# An antibody Fv against beta-L-arabinobiosidase

The target comes from beta-L-arabinobiosidase (hypBA2), a sugar-cleaving enzyme of Bifidobacterium longum subsp. longum, and may represent a single domain.

Target sequence: TNVDSASKSTTNVAKDADVTGTTYAEKDTNYPAKNAVDGKTVMESFWGTKGSENKTDTLNIKFKDGKQKIDDIRLYFYQSSSSQTISGYAEPANYKLEYQKDDGTWAPIADQVRTPNYAGANYNRIQFTPVETTTIRVTFTPQAGMAVGVKEIEAYNT

The site spans several beta strands and neighbouring loops, mixing charged side chains, exposed backbone and nonpolar patches.

Starting Fv: VH: QVQLVQSGAEVKKPGASVKVSCKAFGYTFTGHALHWVRQAPGQGLEWVGWINPNSGNTNYAQKFQGRVTMTRDTSISTAYMELSRLRSDDTAVYYCARVYWGYDAFDIWGQGTMVTVSS VL: DIQMTQSPSSVSASVGDRVTIACRASESISSYLNWYQQRPGKAPQLLIYYASRLQSGVPSRFSGSGSGTDFTLTINSLQPEDFATYYCQQSWTYPYTFGGGTKLEIK

This is the structural model for those sequences.
Amino acid sequence: TNVDSASKSTTNVAKDADVTGTTYAEKDTNYPAKNAVDGKTVMESFWGTKGSENKTDTLNIKFKDGKQKIDDIRLYFYQSSSSQTISGYAEPANYKLEYQKDDGTWAPIADQVRTPNYAGANYNRIQFTPVETTTIRVTFTPQAGMAVGVKEIEAYNT
Amino acid sequence: QVQLVQSGAEVKKPGASVKVSCKAFGYTFTGHALHWVRQAPGQGLEWVGWINPNSGNTNYAQKFQGRVTMTRDTSISTAYMELSRLRSDDTAVYYCARVYWGYDAFDIWGQGTMVTVSS
Amino acid sequence: DIQMTQSPSSVSASVGDRVTIACRASESISSYLNWYQQRPGKAPQLLIYYASRLQSGVPSRFSGSGSGTDFTLTINSLQPEDFATYYCQQSWTYPYTFGGGTKLEIK
Repeated sequence: TNVDSASKSTTNVAKDADVTGTTYAEKDTNYPAKNAVDGKTVMESFWGTKGSENKTDTLNIKFKDGKQKIDDIRLYFYQSSSSQTISGYAEPANYKLEYQKDDGTWAPIADQVRTPNYAGANYNRIQFTPVETTTIRVTFTPQAGMAVGVKEIEAYNT
Repeated sequence: QVQLVQSGAEVKKPGASVKVSCKAFGYTFTGHALHWVRQAPGQGLEWVGWINPNSGNTNYAQKFQGRVTMTRDTSISTAYMELSRLRSDDTAVYYCARVYWGYDAFDIWGQGTMVTVSS
Repeated sequence: DIQMTQSPSSVSASVGDRVTIACRASESISSYLNWYQQRPGKAPQLLIYYASRLQSGVPSRFSGSGSGTDFTLTINSLQPEDFATYYCQQSWTYPYTFGGGTKLEIK
């Protein structure tokens, strides 16, 4: 465990979220969408899109406790290595973040500060002007010939 | 001060290859994806693909798959696009462009490299 | 692939006029729509990103609006330096695609 993670006191409101509406959510028998919100960032617990014929896939996160104010999203990607039996995964080429407005329509999360600037191989932190919402979604464009694995998505009010 | 500077114009015969360079100044080269966009004379803009300069990973538009190779040399902050088996309809100005991440707007463009393919 | 349709293909206008250029996507692109200005013989330059955000250094007479499939670039009080070709571009999904362009000419 990371000492920095143990010292944080903010609540991850995405943990155990309803992932209904996620594309390619249940087709990969070993890597279902709920793995992205189970609170685990270990390599075996990820949502995987390997086998998807979609040009993009979207992870849909409806917070279990309803409407939340958030300003900080963290994304943890799974990556394959030459020594692993799970192959074909790399960080996405791109990801798009959106939230659901009260009228049910979607809006982009604006004014994002991403660390790192491009999709990082593992950990990505996205800070933004706070929004109040019940639901976020993230749409991933994979790298050519690769699939996307999301170990965890977290959301905070920091 | 932020700029992308490309190699000079090229004249090629059908069947040949061309390699265009794009050197970055004034920003951290590995911190931004670099895209390639072309424009045939008198025509609009067409996306060719991109490279992540940090990892070397690439993504190409389907019509160029198998003919384009994008590479980089991080020690000299330079990206390359090589297009093989050239045809007359590859005649275009080729631009490299830096991406404003998350929005994927092209915020910095190279000056362009004219590639003329004629027999 | 997402097809981007710009209209009009050209417009003739005078200094001081207000001009509106439309861009339509063949499917929803949320707000991932960018606008560029290209002067003859020059590379495009970013004007508007994310449908409505003004790029640093772009005059406030330029504005963008829209979401989903229908987008608009507006230029208020045209200046001589605004006579150029304008392109929209979607950045929702690969391949990123551009509109056919709108040439803005002096009347």

Numbering is sequential along each chain and follows no antibody scheme. Initially, the light chain covers target Lys96, Glu98 and Pro108, while the heavy chain reaches target Asn117, Tyr118 and Gln143. All structures and binding effects here are model predictions, so experiments might show something different.

## CDR-H3 and the light-chain loops

Step 1 introduces heavy-chain Val99Leu and light-chain Tyr50Ala, and the design ranks far higher than the start. It becomes the reference, the best design so far, on which further substitutions are made. Light-chain Tyr50 lies against target Pro108 and hydrogen-bonds to the backbone of target Ile109. Alanine only grazes the proline, and heavy-chain Tyr103 takes over the backbone bond, perhaps because removing the ring makes room. Heavy-chain residue 99 has no stable target contact in either form, but the two substitutions' effects cannot be separated.

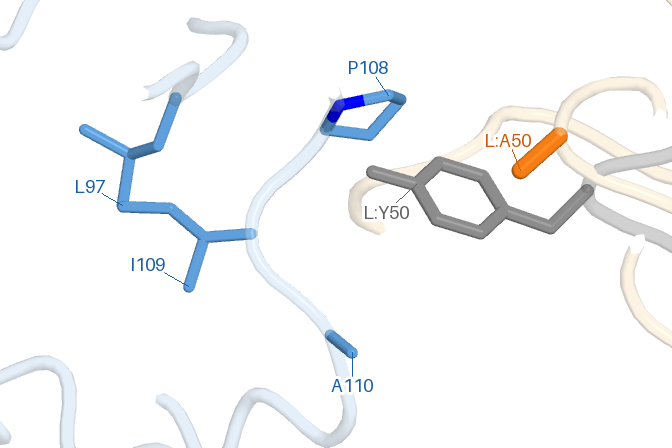
Light-chain Tyr50Ala beside target Leu97, Pro108, Ile109 and Ala110, with the old side chain gray, the new one orange and target residues blue. Dashes in these pictures mark polar contacts in a single prediction; the text follows the consensus of the predictions, so the two can differ.

Step 2 combines heavy-chain Thr30Trp with light-chain Tyr32Leu/Trp92Glu and is predicted to bind far worse, so it is dropped. In the reference, both light-chain rings rest against target Lys96, and the backbone of heavy-chain Thr30 bonds to target Tyr118. The variant cannot be placed reliably. Losing the aromatic surfaces around the lysine's long hydrocarbon stem is one plausible cause.

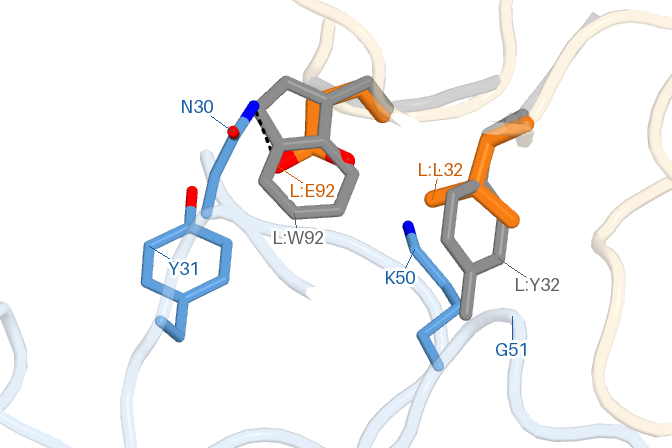
Light-chain Tyr32Leu/Trp92Glu near target Asn30, Tyr31, Lys50 and Gly51, with the old binder overlaid on the new pose.

Step 3, heavy-chain Trp101Asn/Asp104Gln with light-chain Tyr32Val, ranks far lower and is also discarded. It removes a tryptophan lying against target Arg114 and Asn117, a salt bridge to target Lys96, and a tyrosine covering target Lys96, Glu98 and Pro108. The new pose is too uncertain to interpret, and any of these losses could contribute.

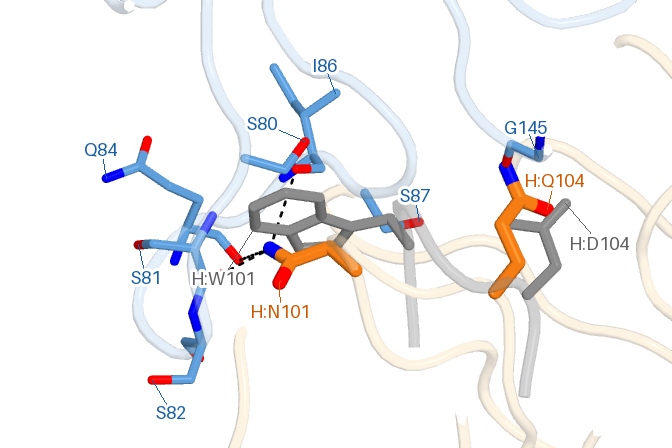
Heavy-chain Trp101Asn/Asp104Gln near target Ser80, Ser81, Ser82 and Gln84, with the old binder overlaid on the new pose.

## CDR-H3 along the target's Gln112 to Tyr118 stretch

In step 4, heavy-chain Leu99Val/Tyr100Trp/Trp101Glu/Gly102Ala is predicted to bind better and becomes the reference. Heavy-chain Trp100 hydrogen-bonds to the backbone of target Gln112, where tyrosine had no lasting contact. Heavy-chain Glu101 lies along target Asn117 and Tyr118, and heavy-chain Ala102 adds a methyl group, meeting target Gln112 and Arg114 where glycine only brushed the arginine. Heavy-chain His32 also gains a bond to target Asn117. The loop appears to fit more closely, though no single substitution can take the credit.

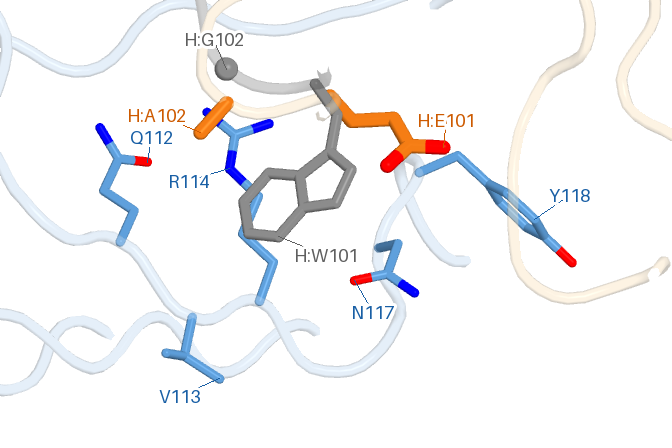
Heavy-chain Trp101Glu/Gly102Ala with target Gln112, Val113, Arg114, Asn117 and Tyr118.

Step 5, heavy-chain Glu101Gln, ranks slightly lower, so glutamate stays. Glutamine has the same reach, keeps the contacts with target Asn117 and Tyr118, and adds a hydrogen bond to the backbone of target Ala93. Elsewhere, light-chain Tyr32 loses its bond to the backbone of target Leu97. These mixed changes do not clearly explain the small decline.

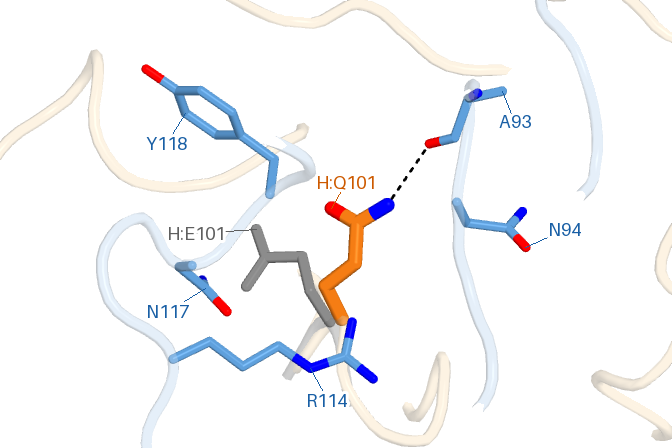
Heavy-chain Glu101Gln among target Ala93, Asn94, Arg114, Asn117 and Tyr118.

With heavy-chain Glu101Asn in step 6, the design is far less likely to bind, by the model, and is set aside. Asparagine makes no stable target contact, and the bonds from heavy-chain His32 to target Asn117 and from heavy-chain Tyr103 to target Gln112 disappear. Glutamine is equally neutral but one methylene longer, and it costs little. Reach therefore seems to matter more than charge here.

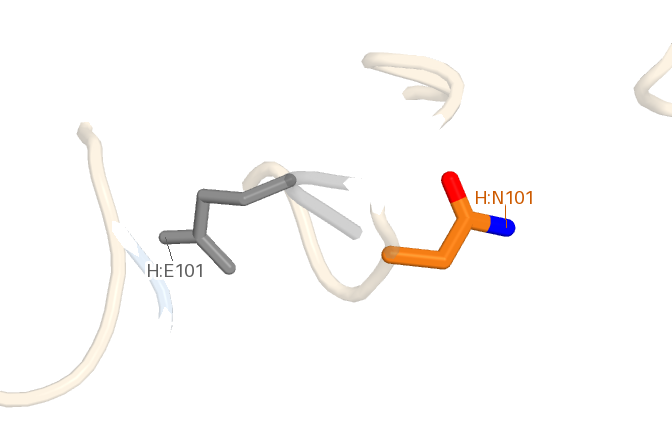
Heavy-chain Glu101Asn, with the old binder overlaid on the new pose and no target residue near enough to draw.

## CDR-H1, CDR-H3 and CDR-L2

Step 7 pairs heavy-chain Gly31Ser with light-chain Arg53Trp. Predicted binding is slightly worse, and the reference stands. Heavy-chain residue 31 bonds to target Asn117 through its backbone, which either amino acid can supply. Light-chain residue 53 trades a salt bridge with target Asp111 for nonpolar contact with target Pro108 and Ala110. Meanwhile, heavy-chain Thr30 and Asn52 lose contacts with target Tyr118, which may contribute to the dip.

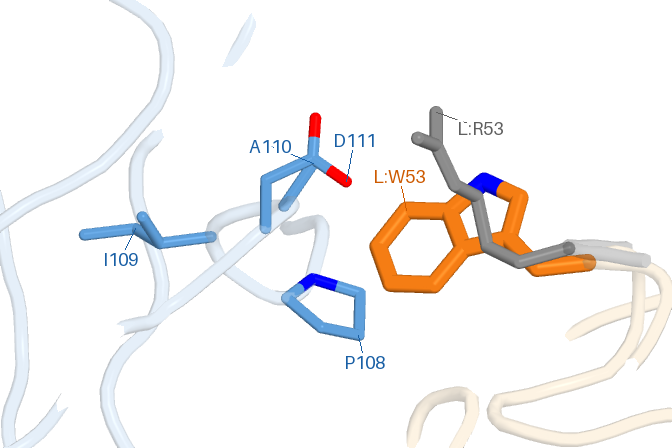
Light-chain Arg53Trp beside target Pro108, Ile109, Ala110 and Asp111.

Step 8 makes heavy-chain His32Tyr/Val99Ile/Glu101His and light-chain Arg53Trp. It ranks about level with the reference and is not kept. Heavy-chain His101 preserves the packing against target Asn117 and Tyr118, and its backbone bonds to target Arg114. Heavy-chain Tyr32 rests on target Asn117 in place of a hydrogen bond, while light-chain Trp53 covers target Pro108 through Ala110 at the expense of the salt bridge. Gains and losses may simply cancel.

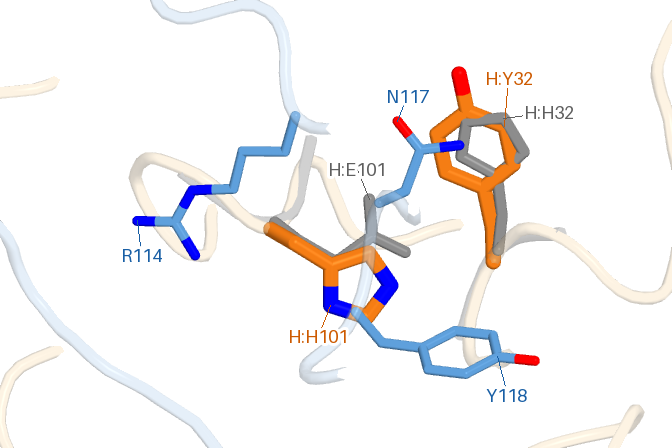
Heavy-chain His32Tyr/Glu101His with target Arg114, Asn117 and Tyr118.

Step 9, heavy-chain Gly31Ser/His32Tyr/Ala33Phe/Glu101His with light-chain Arg53Trp, ranks slightly higher and becomes the reference. The substitutions shared with step 8 make the same contacts as they do there. In addition, heavy-chain Phe33 lies against target Tyr118, which alanine scarcely reaches. Contact between aromatic rings is a reasonable explanation for the gain, but this design also differs from step 8 at heavy-chain positions 31 and 99.

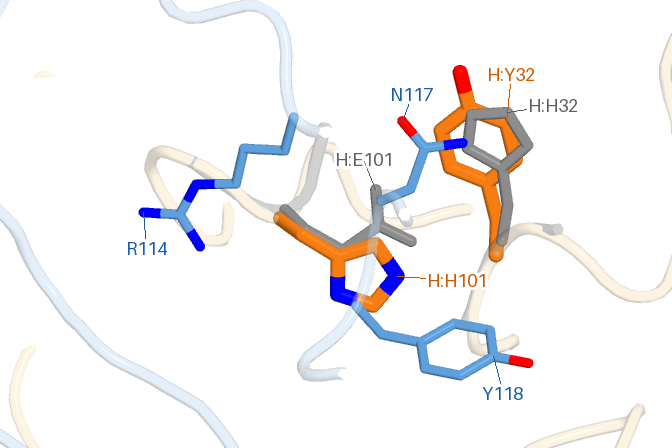
Heavy-chain His32Tyr/Glu101His in this combination, beside target Arg114, Asn117 and Tyr118.

Step 10 applies heavy-chain Ser31Gly/Val99Ile and light-chain Trp53Arg, leaving predicted binding about the same and the reference in place. Heavy-chain Gly31 keeps the backbone bond to target Asn117, and light-chain Arg53 recovers the salt bridge to target Asp111. Charge pairing and nonpolar packing appear to be comparable options on this patch.

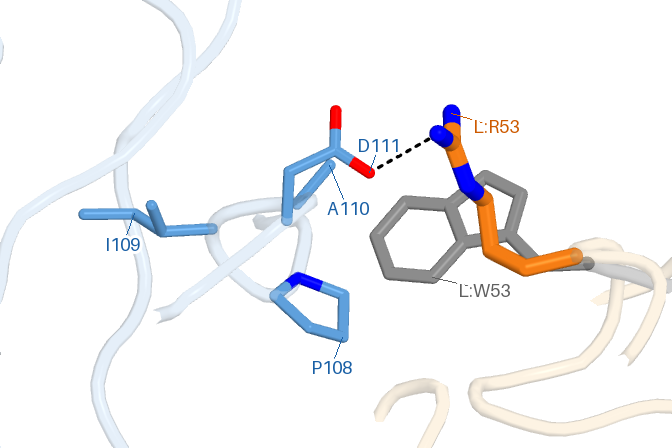
Light-chain Trp53Arg beside target Pro108, Ile109, Ala110 and Asp111.

Heavy-chain Val99Ile alone, in step 11, makes no appreciable difference to the ranking, and valine remains. Neither branched side chain engages the target consistently, which probably explains why an extra carbon matters so little.

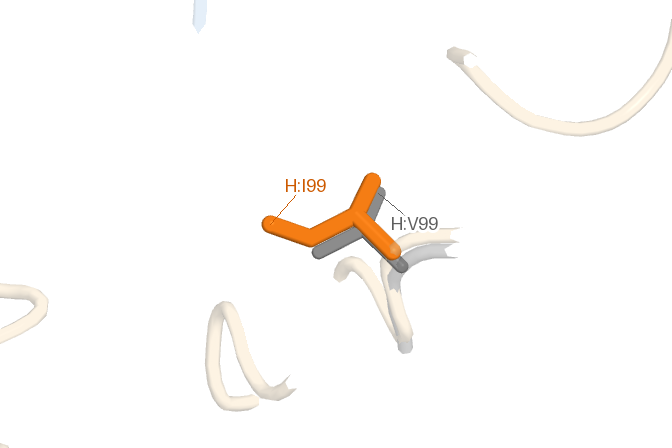
Heavy-chain Val99Ile, with no target residue close enough to show.

## CDR-H2 around target Tyr118

Step 12, heavy-chain Asn52His/Ser55Arg/Val99Ile, is predicted to bind about as well as the reference and is not carried forward. Heavy-chain His52 sits against target Tyr118, as asparagine does. Heavy-chain Arg55 reaches much farther than serine, forming a hydrogen bond to target Gln79 and a salt bridge to target Glu91. The cost of stripping water from these groups and ordering a flexible arginine may offset the new bonds.

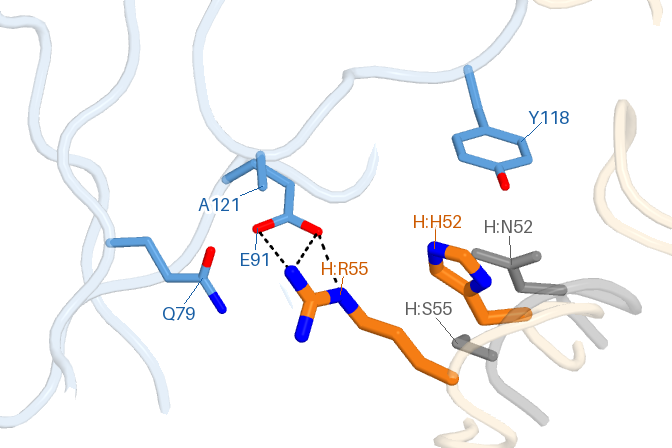
Heavy-chain Asn52His/Ser55Arg with target Gln79, Glu91, Tyr118 and Ala121.

Step 13 joins heavy-chain Asn52His/Val99Ile to light-chain Trp53Tyr. The ranking is essentially unchanged, and the reference holds. The smaller light-chain ring retains contact only with target Ala110. Target Tyr118 gains packing from heavy-chain Pro53 but loses its hydrogen bond with heavy-chain Asn54. Tryptophan's broader coverage seems dispensable in this combination.

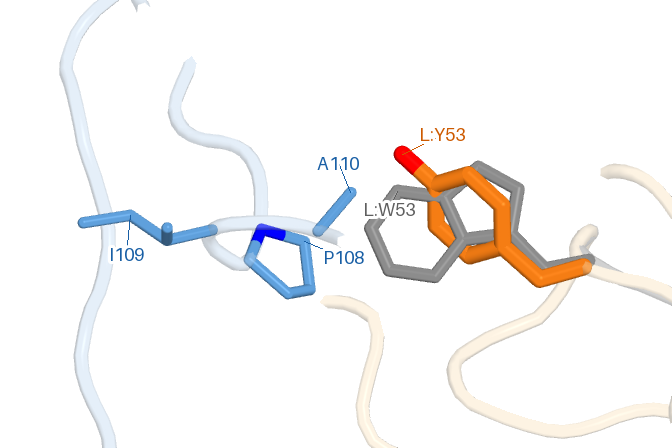
Light-chain Trp53Tyr next to target Pro108, Ile109 and Ala110.

In step 14, heavy-chain Asn54Ile is about as likely to bind as the reference, by the model, and is not adopted. Isoleucine's side chain cannot hydrogen-bond to target Tyr118 and only skims it. That bond may be worth little, or new contacts elsewhere, such as heavy-chain Tyr103 against target Gln112, may compensate.

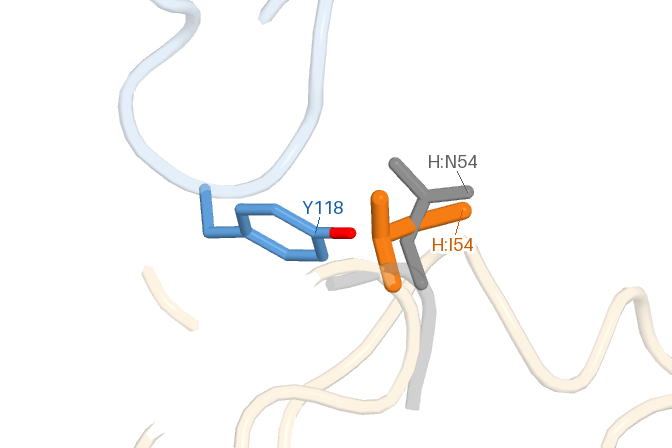
Heavy-chain Asn54Ile beside target Tyr118.

## The whole interface

The best design overall comes from step 9. It ranks far higher than the start, and its interface is modelled with confidence. It carries heavy-chain Gly31Ser/His32Tyr/Ala33Phe/Tyr100Trp/Trp101His/Gly102Ala and light-chain Tyr50Ala/Arg53Trp.

Final Fv: VH: QVQLVQSGAEVKKPGASVKVSCKAFGYTFTSYFLHWVRQAPGQGLEWVGWINPNSGNTNYAQKFQGRVTMTRDTSISTAYMELSRLRSDDTAVYYCARVWHAYDAFDIWGQGTMVTVSS VL: DIQMTQSPSSVSASVGDRVTIACRASESISSYLNWYQQRPGKAPQLLIYAASWLQSGVPSRFSGSGSGTDFTLTINSLQPEDFATYYCQQSWTYPYTFGGGTKLEIK

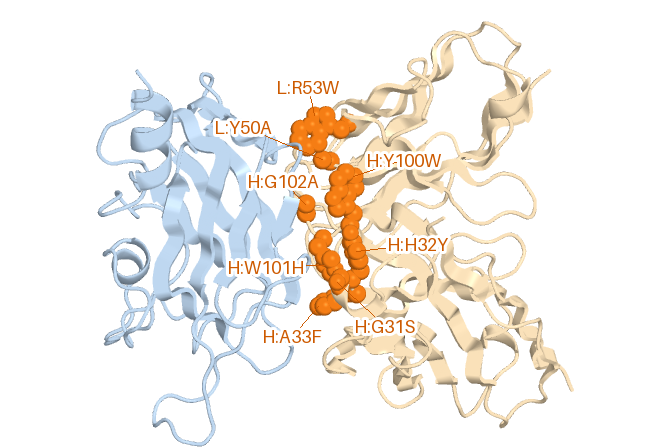
The final complex, with the target pale blue, the binder pale orange and side chains that differ from the start as orange spheres.

The predictions favor a binder that holds two regions of this target. Around target Lys96, they favor keeping aromatic light-chain Tyr32 and Trp92 and acidic heavy-chain Asp104. Nearby, they favor a small residue at light-chain position 50, with heavy-chain Tyr103 bonding to the backbone of target Ile109, Asp111 and Gln112. These preferences are inferred from grouped substitutions.

At target Asn117 and Tyr118, heavy-chain position 101 appears to need enough reach to lie against both: glutamate or histidine serves, and glutamine nearly does. The favored combinations surround it with aromatic heavy-chain residues 32, 33 and 100 and an alanine at 102. There is more freedom at heavy-chain positions 31, 52, 54, 55 and 99, and light-chain position 53 accepts arginine or an aromatic ring.

The predictions argue most clearly against asparagine at heavy-chain position 101, and against combinations that strip the light-chain rings away from target Lys96.